# Substitutions in a minibinder against an Enterococcus bacteriocin immunity protein

Target, a bacteriocin immunity protein from Enterococcus: MSESKFVIMMNQLSVAYSDEKVAQMPKIKEMIFNAAQELEKTENTKLVGTKLCHAITLSYLETKQPFPEAVINLYYQLKHDAEIYQGIAMSTMLLPLWF

Starting binder: DFFFTFDDIRDFLYIFFEVMKEYDDDYFDELYKYAEKILKRFDEYADDDDDDPIDKKFLILIFQDFFFYFINNYDDDIIDYLLREARKKLNQ

In silico complex, binder last:
Amino acid sequence: MSESKFVIMMNQLSVAYSDEKVAQMPKIKEMIFNAAQELEKTENTKLVGTKLCHAITLSYLETKQPFPEAVINLYYQLKHDAEIYQGIAMSTMLLPLWF
Amino acid sequence: DFFFTFDDIRDFLYIFFEVMKEYDDDYFDELYKYAEKILKRFDEYADDDDDDPIDKKFLILIFQDFFFYFINNYDDDIIDYLLREARKKLNQ
């Protein structure tokens, strides 16, 4: 049910947004806020989740440690089913390099 | 269900970085910078005997995100070219 997925994702975003470490990191806080706004506007959980996962990875690469665990948890929540499929697809494209 | 380990991905990143470096940096500039940041993180965790396997797993997922960024933002001809050149280097 799309309504159920929307409510679930909005709650996931709210939990990460409320984290104490995230509050101290304005760029990460803004990233999550912008995702929540786009989700409210579009109700497209797949698109927003994919875009936010990408933004989280870029933020991680640019942030000196420690990166907030709440944001890593958010990433796993958004990525859970897609990561298996994408890992298989990536392996299929890369495996021939070693053959 | 991943065929590749942390070390396999790190090895690929070194080769892929070299392939892009051998060509005009302006054309692959965004992809090059992305790959460079990822490789630096992989090197940080490869040289450290620390007890953080979760960070290694997260880096593998970051590489997966990078790979799908690559295949979604470049033409198939460019993707095939870069992967073919990487294969040549693996066979050297």
């Amino acid at each position: 049910m799309s309504e159920s997925k929307f409510v679930i994702m909005m709650n996931q975003l709210s939990v990460a947004y409320s984290d104490e470490k995230v509050a101290q990191m304005p760029k990460i806080k803004e990233m999550i806020f912008n995702a929540a706004q786009e989700l409210e506007k579009t109700e497209n959980t797949k698109l927003v989740g994919t875009k936010l996962c990408h933004a989280i990875t870029l933020s991680y690469l640019e942030t000196k440690q420690p990166f907030p665990e709440a944001v890593i948890n958010l990433y796993y929540q958004l990525k859970h089913d897609a990561e298996i499929y994408q890992g298989i697809a990536m392996s299929t494209m890369l495996l021939p390099l070693w053959f | 269900d991943f065929f590749f380990t942390f070390d396999d991905i790190r090895d690929f990143l070194y080769i892929f970085f070299e392939v892009m470096k051998e060509y005009d940096d302006d054309y692959f500039d965004e992809l090059y910078k992305y790959a460079e940041k990822i490789l630096k993180r992989f090197d940080e965790y490869a040289d450290d005997d620390d007890d953080d396997p979760i960070d290694k797993k997260f880096l593998i997922l970051i590489f997966q995100d990078f790979f799908f960024y690559f295949i979604n933002n470049y033409d198939d001809d460019i993707i095939d070219y870069l992967l073919r050149e990487a294969r040549k280097k693996l066979n050297q």

Every structure and binding outcome here was computed, and none was measured.

## 1. F2E, R41V and F63Y

The starting binder was the first reference for comparison. Its F2 grazed target S91, R41 hydrogen-bonded to the backbone of target Y60 and T63, and F63 lay against target M90 and L94. The substitutions were predicted to be very harmful. No reliable pose emerged, leaving the cause unresolved.

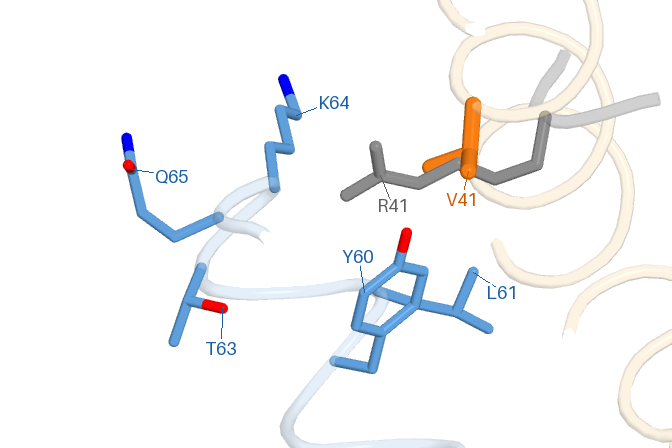
R41V near target Y60, T63 and K64, with the old side chain gray, the new one orange and target residues blue. Dashes in these pictures mark polar contacts in a single prediction; the text counts only contacts that most of the models share.

## 2. F63T, I71Y and R87W

Binder F63 contacted target M90 and L94, and I71 met target M93. Binder R87 touched target L97 and hydrogen-bonded to the backbone of P96 and F99. Replacing them was predicted to be harmful, and placement became uncertain. Threonine offers less nonpolar surface, and tryptophan lacks arginine's flexible hydrogen bonding; either could have mattered.

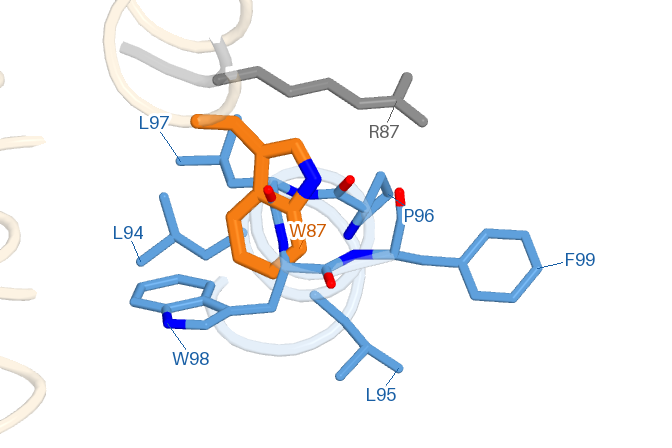
R87W near target P96, L97 and F99, with the variant laid onto the earlier pose.

## 3. F4L, K37N and K40E

Binder F4 sat against target S91, L94, L95 and W98. Binder K37 touched target L61 and formed a salt bridge with E62, while K40 had no lasting contact. This design was predicted to be helpful and became the reference.

Binder L4 kept its neighbors and added a backbone hydrogen bond to target S91, while F3 gained target G87 and I88. Binder N37 lost the salt bridge, and E40 remained unengaged. Leucine may have let the N-terminal loop settle closer.

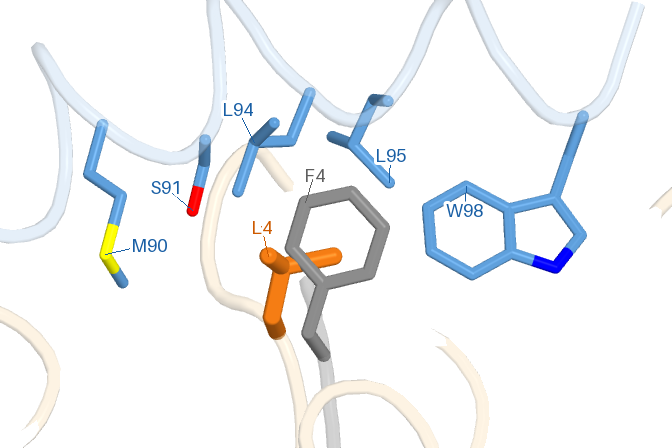
F4L beside target S91, L94, L95 and W98.

## 4. Y34L, R41I and Y69I

In helix 2, binder Y34 touched target L58 and L61, and R41 bonded to the backbone of target Y60 and T63. Binder Y69, in helix 3, had no steady partner. The combination was predicted to be helpful, and all three substitutions were carried forward.

Binder L34 met target L61 and E62, I41 met target Y60 and K64, and I69 reached target H54 and L58. Compact aliphatic side chains may have fitted this helical face well enough to offset the lost hydrogen bonds.

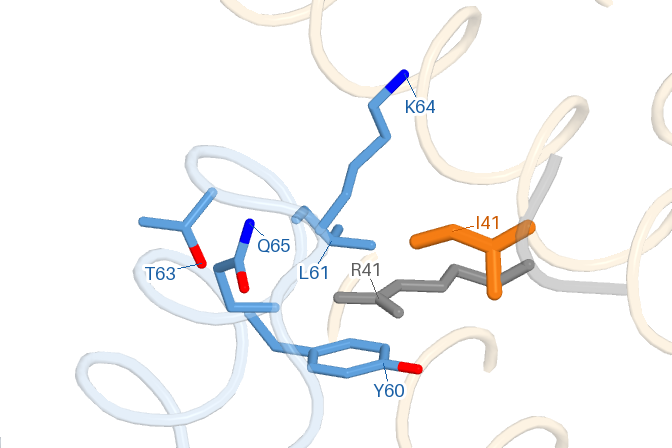
R41I beside target Y60, T63 and K64.

## 5. K33R, I54Y and Q64V

Binder K33 had no stable contact, and I54 rested on target Y76. Binder Q64 hydrogen-bonded to target K79 and touched Q86 and M90. Together, the changes were predicted to be strongly harmful.

Binder R33 only brushed target E62, and Y54 added target I72 and N73. Binder V64 retained just target M90, so losing glutamine's reach and polar amide was a plausible cause.

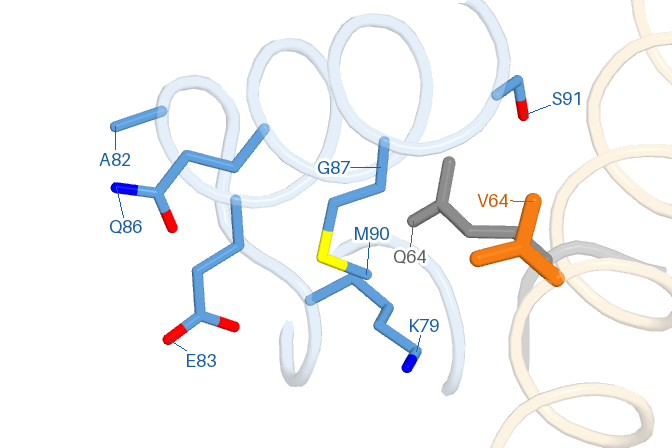
Q64V near target K79, Q86 and M90.

## 6. D8M, E40D and I41Y

Binder D8 touched target W98, E40 now formed a salt bridge with target K64, and I41 contacted target Y60 and K64. A very harmful effect was predicted, with no dependable pose. The bulkier tyrosine may have crowded this edge of the interface.

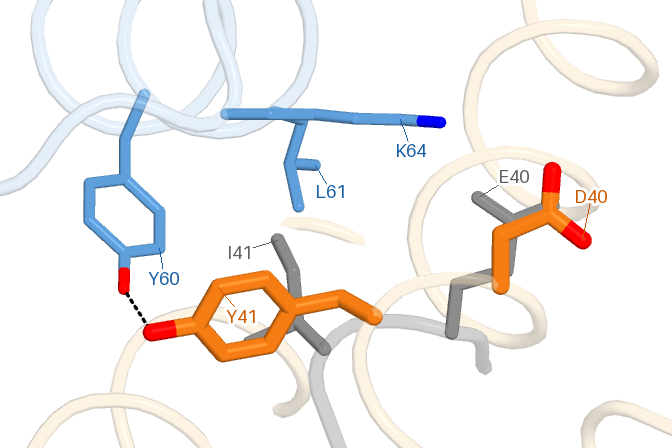
I41Y and E40D near target Y60, L61 and K64.

## 7. I38L and I54Y

Binder I38 lay on target L61, while I54 touched target Y76 and made a backbone hydrogen bond to it. The pair was predicted to be helpful and entered the reference.

Both positions kept their partners, and binder F3 gained target I84, so the contacts explained little. The result suggested that I54Y had not been the main liability in design 5.

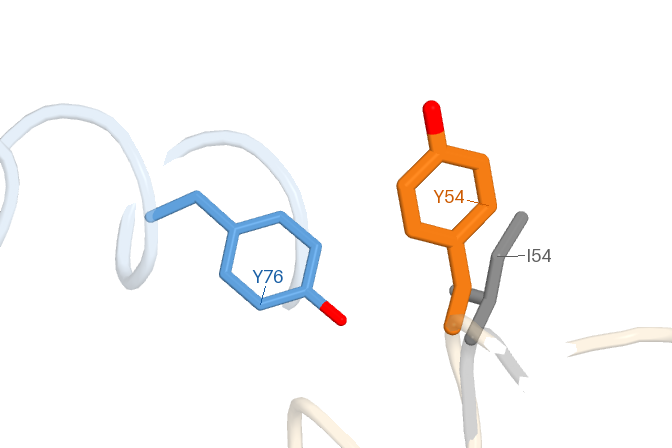
I54Y beside target Y76.

## 8. F58L, I62L and F68Y

In helix 3, binder F58 contacted target Y60, I72, Y75 and Y76, and I62 contacted target T57, Y60, L61 and Y75. Binder F68 covered target Q86, A89 and M90. These substitutions were predicted to be very harmful.

The pose shifted: binder L58 moved to target Y60 and L61, L62 toward target H54, and Y68 to target K46, T50 and Y85. The tyrosine-rich site apparently required a particular shape as well as hydrophobicity.

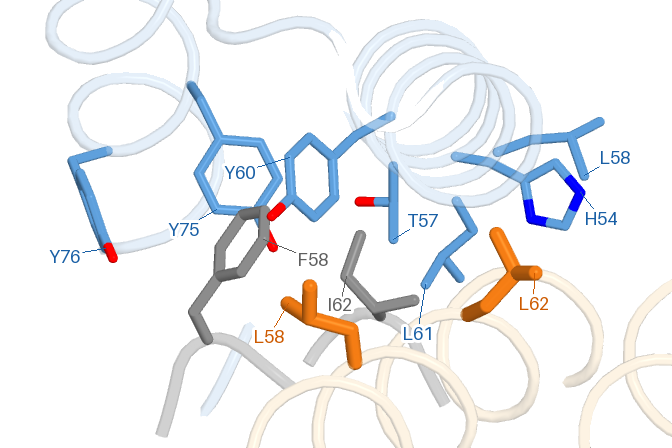
I62L and F58L among target H54, T57, Y60, L61, Y75 and Y76.

## 9. F3Y, L34Y and I62V

Binder F3 touched target I84, G87 and I88, L34 touched target L61 and E62, and I62 occupied the site beside target T57. The design was predicted to be harmful.

Binder Y3 left its patch, Y34 added target L58, and V62 lost target T57. Valine, one carbon shorter, may have underfilled the site.

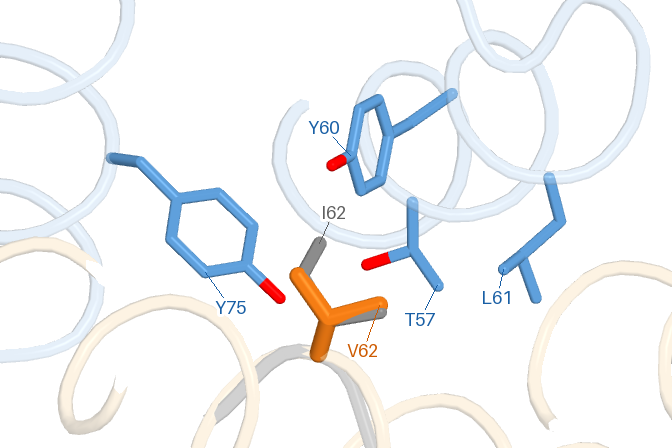
I62V among target T57, Y60, L61 and Y75.

## 10. F68E and N72E

Binder F68 lay across target Q86, A89 and M90, whereas N72 had no regular partner. Introducing both glutamates was predicted to be harmless, but the reference was retained.

Binder E68 merely skimmed target I88 and A89, and E72 skimmed target H54. The aromatic ring therefore seemed dispensable.

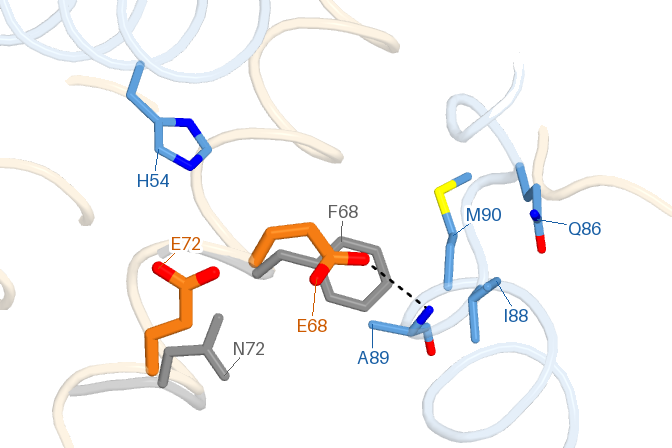
F68E and N72E near target H54, Q86, A89 and M90.

## 11. D8F, K57I and R87I

Binder D8 grazed target W98, and K57 touched target Y76 and formed a salt bridge with E83. Binder R87 contacted target L97 and the F99 backbone. The set was predicted to be severely harmful.

Binder F8 gained packing against target L95 and W98, but I57 and I87 largely disengaged. The added nonpolar contact probably could not replace the lost polar interactions.

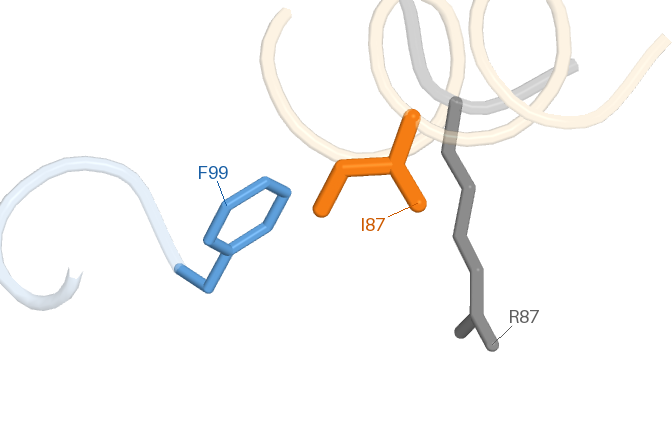
R87I near target F99, with the old binder laid onto the new pose.

## 12. E40K and F67L

Binder E40 paired with target K64, and F67 rested on target M93 and L94. Changing both was predicted to be very harmful.

Binder K40 put a positive charge next to target K64, while L67 traded target M93 for M90. Repulsion, altered packing or both could have been responsible.

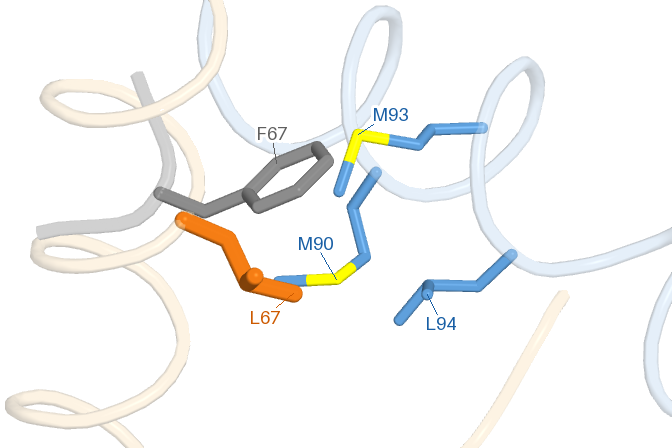
F67L beside target M90, M93 and L94.

## 13. L4D, L83V and R87I

Binder L4 contacted target S91, L94, L95 and W98. In helix 4, binder L83 and R87 both touched target L97, and R87 also bonded to the F99 backbone. The predicted effect was highly harmful.

Binder D4 detached, V83 moved to target M93, and I87 touched only target P96. Aspartate was probably ill suited to the hydrophobic patch, and neither helix 4 replacement held target L97.

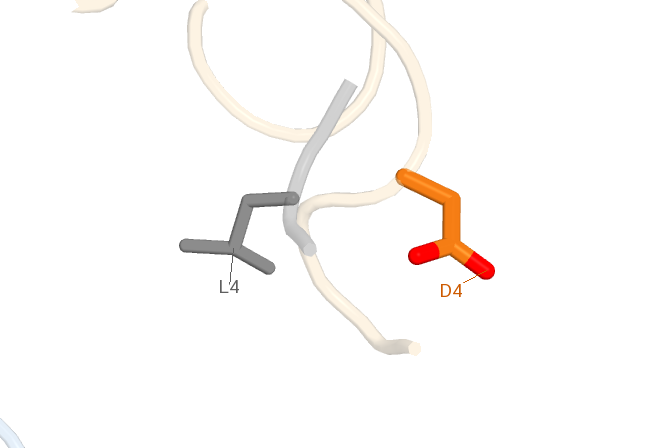
L4D, with the old binder laid onto the new pose and no target residue close enough to draw.

## 14. E40D, L59Y and L83Y

Binder E40 was paired with target K64, L59 touched target Y60, and L83 touched target L97. This combination was predicted to be very harmful.

All three contacts survived, and binder Y83 added target M93. The N-terminal loop lost contacts with target I84, G87 and S91, but the local changes did not account for so large an effect.

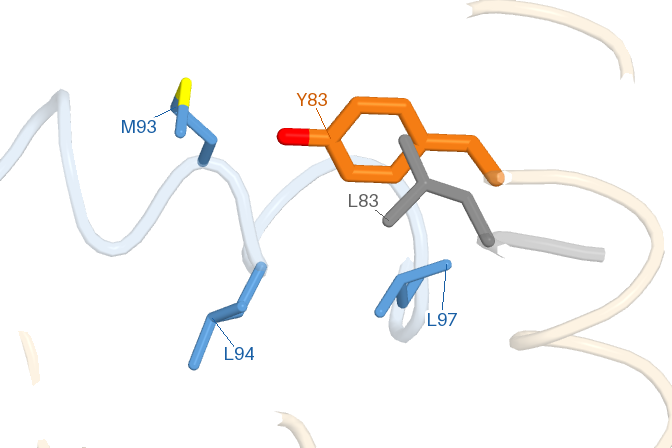
L83Y beside target M93, L94 and L97.

## 15. F3L and I71V

Binder F3 lay on target I84, G87 and I88, and I71 on target M93. Shrinking both was predicted to be harmless, and the reference stayed unchanged.

Binder L3 only grazed target S91, as V71 did target M93. The original contacts thus appeared to contribute little.

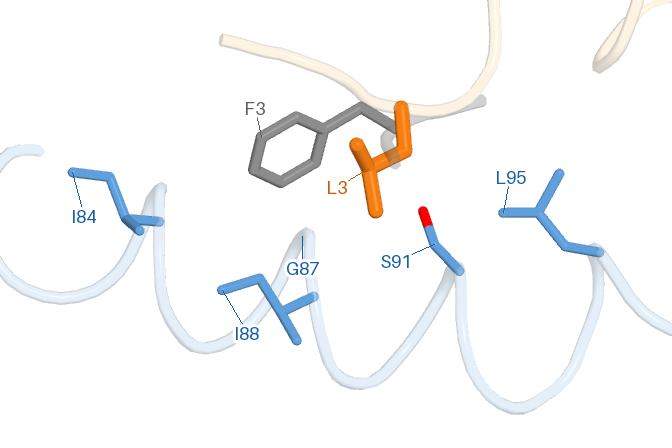
F3L near target I84, G87, I88 and S91.

## 16. F3H and I62Y

Binder F3 touched target I84, G87 and I88, while I62 sat among target T57, Y60, L61 and Y75. A strongly harmful outcome was predicted, without a reliable pose. Since position 3 had tolerated losing its contacts, crowding by binder Y62 was the likelier cause.

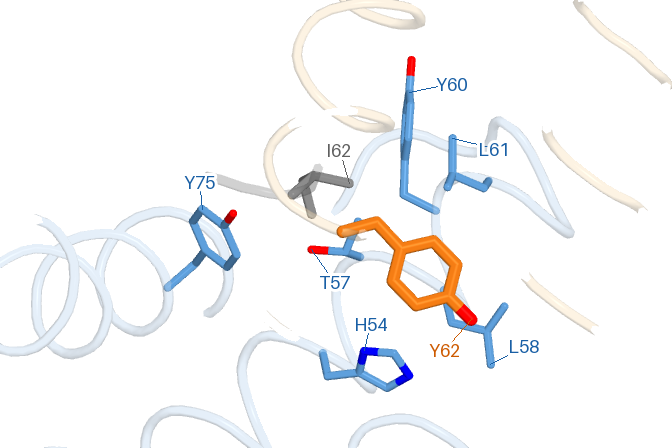
I62Y among target T57, Y60, L61 and Y75.

## 17. N37F and F58A

Binder N37 hydrogen-bonded to the target L61 backbone and touched K64, and F58 contacted target Y60, I72, Y75 and Y76. The substitutions were predicted to be very harmful, leaving the binder's position uncertain. Alanine would probably have left the aromatic site empty, and phenylalanine lacks asparagine's hydrogen-bonding amide.

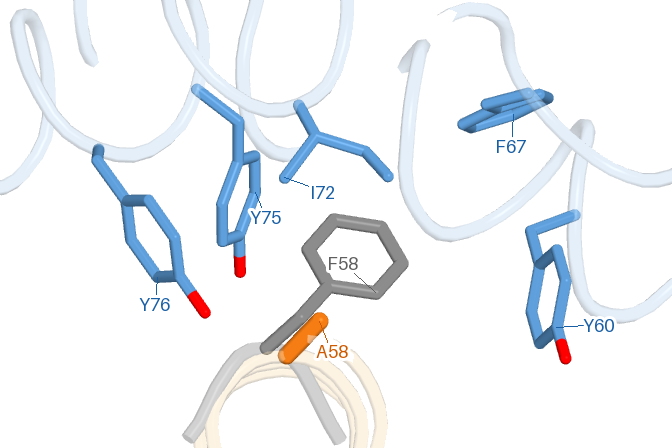
F58A among target Y60, I72, Y75 and Y76.

## 18. F12M and F66L

Binder F12, in helix 1, contacted target L94, L97 and W98, and F66 contacted target L61. Removing both rings was predicted to be harmful.

Binder M12 lost target L94, while L66 kept its partner. The narrower methionine may have covered the hydrophobic patch less completely.

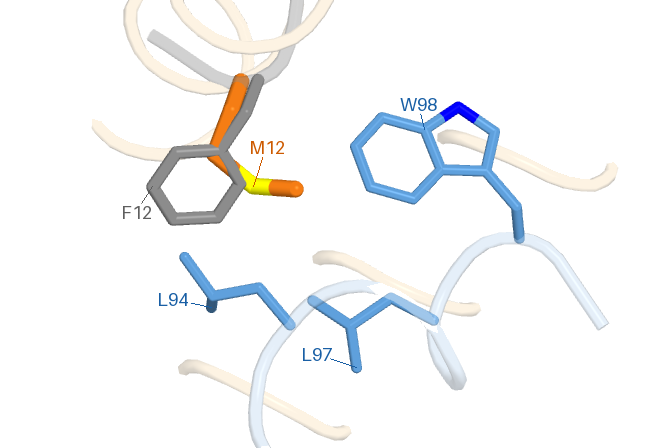
F12M beside target L94, L97 and W98.

## 19. L34I and I62Q

Binder L34 touched target L61 and E62, and I62 nestled among target T57, Y60, L61 and Y75. The pair was predicted to be very harmful, and no trustworthy pose resulted. A polar amide probably suited this largely nonpolar site poorly.

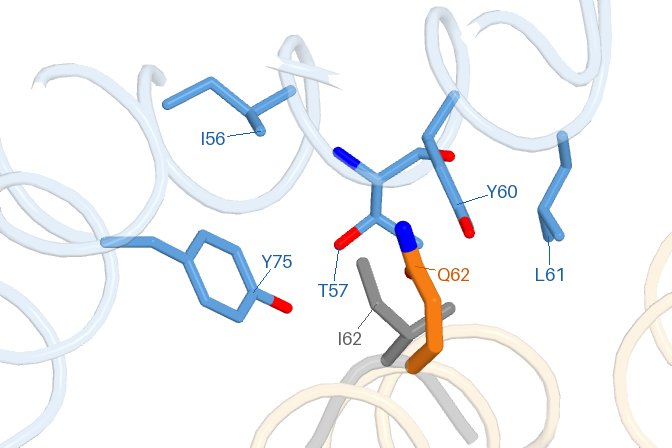
I62Q near target T57, Y60, L61 and Y75, with the variant laid onto the earlier pose.

## What the predictions favored

Design 7 was the best overall, with a confidently modelled interface and a large predicted improvement over the start. It carried F4L, Y34L, K37N, I38L, K40E, R41I, I54Y and Y69I.

Final binder: DFFLTFDDIRDFLYIFFEVMKEYDDDYFDELYKLAENLLEIFDEYADDDDDDPYDKKFLILIFQDFFFIFINNYDDDIIDYLLREARKKLNQ

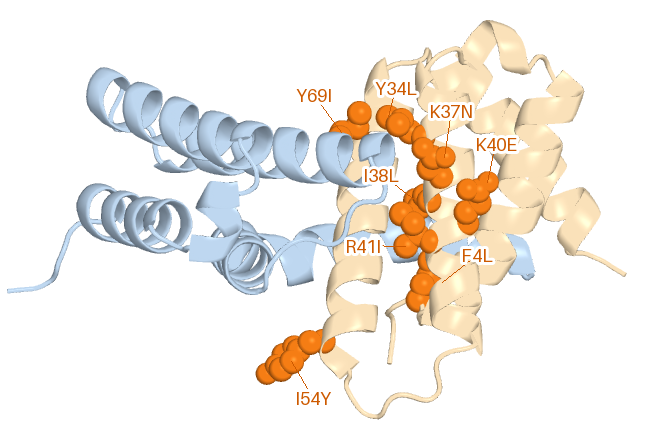
The final complex, with the target pale blue, the binder pale orange and side chains that differ from the start as orange spheres.

The predictions favored covering two hydrophobic regions, although no substitution was tested alone. Around target Y60, L61 and Y75, they favored an aromatic ring at binder position 58 and isoleucine at 62, flanked by aliphatic L34, L38, I41 and I69. Every design that altered 58 or 62 fared worse. Along target M90 to W98, they favored nonpolar binder L4, F12, F63, F67 and L83.

The preferred polar contacts joined binder E40 to target K64, binder K57 to target E83, and binder R87 to the target F99 backbone. Binder D65, never varied, also bonded to target H54, T57 and K79. Binder positions 3, 68 and 71 tolerated some smaller side chains.

The predictions argued against resizing the central hydrophobic residues, placing charged or polar groups at binder positions 4 and 62, setting a positive charge beside target K64, or trading the favored polar contacts for extra nonpolar surface.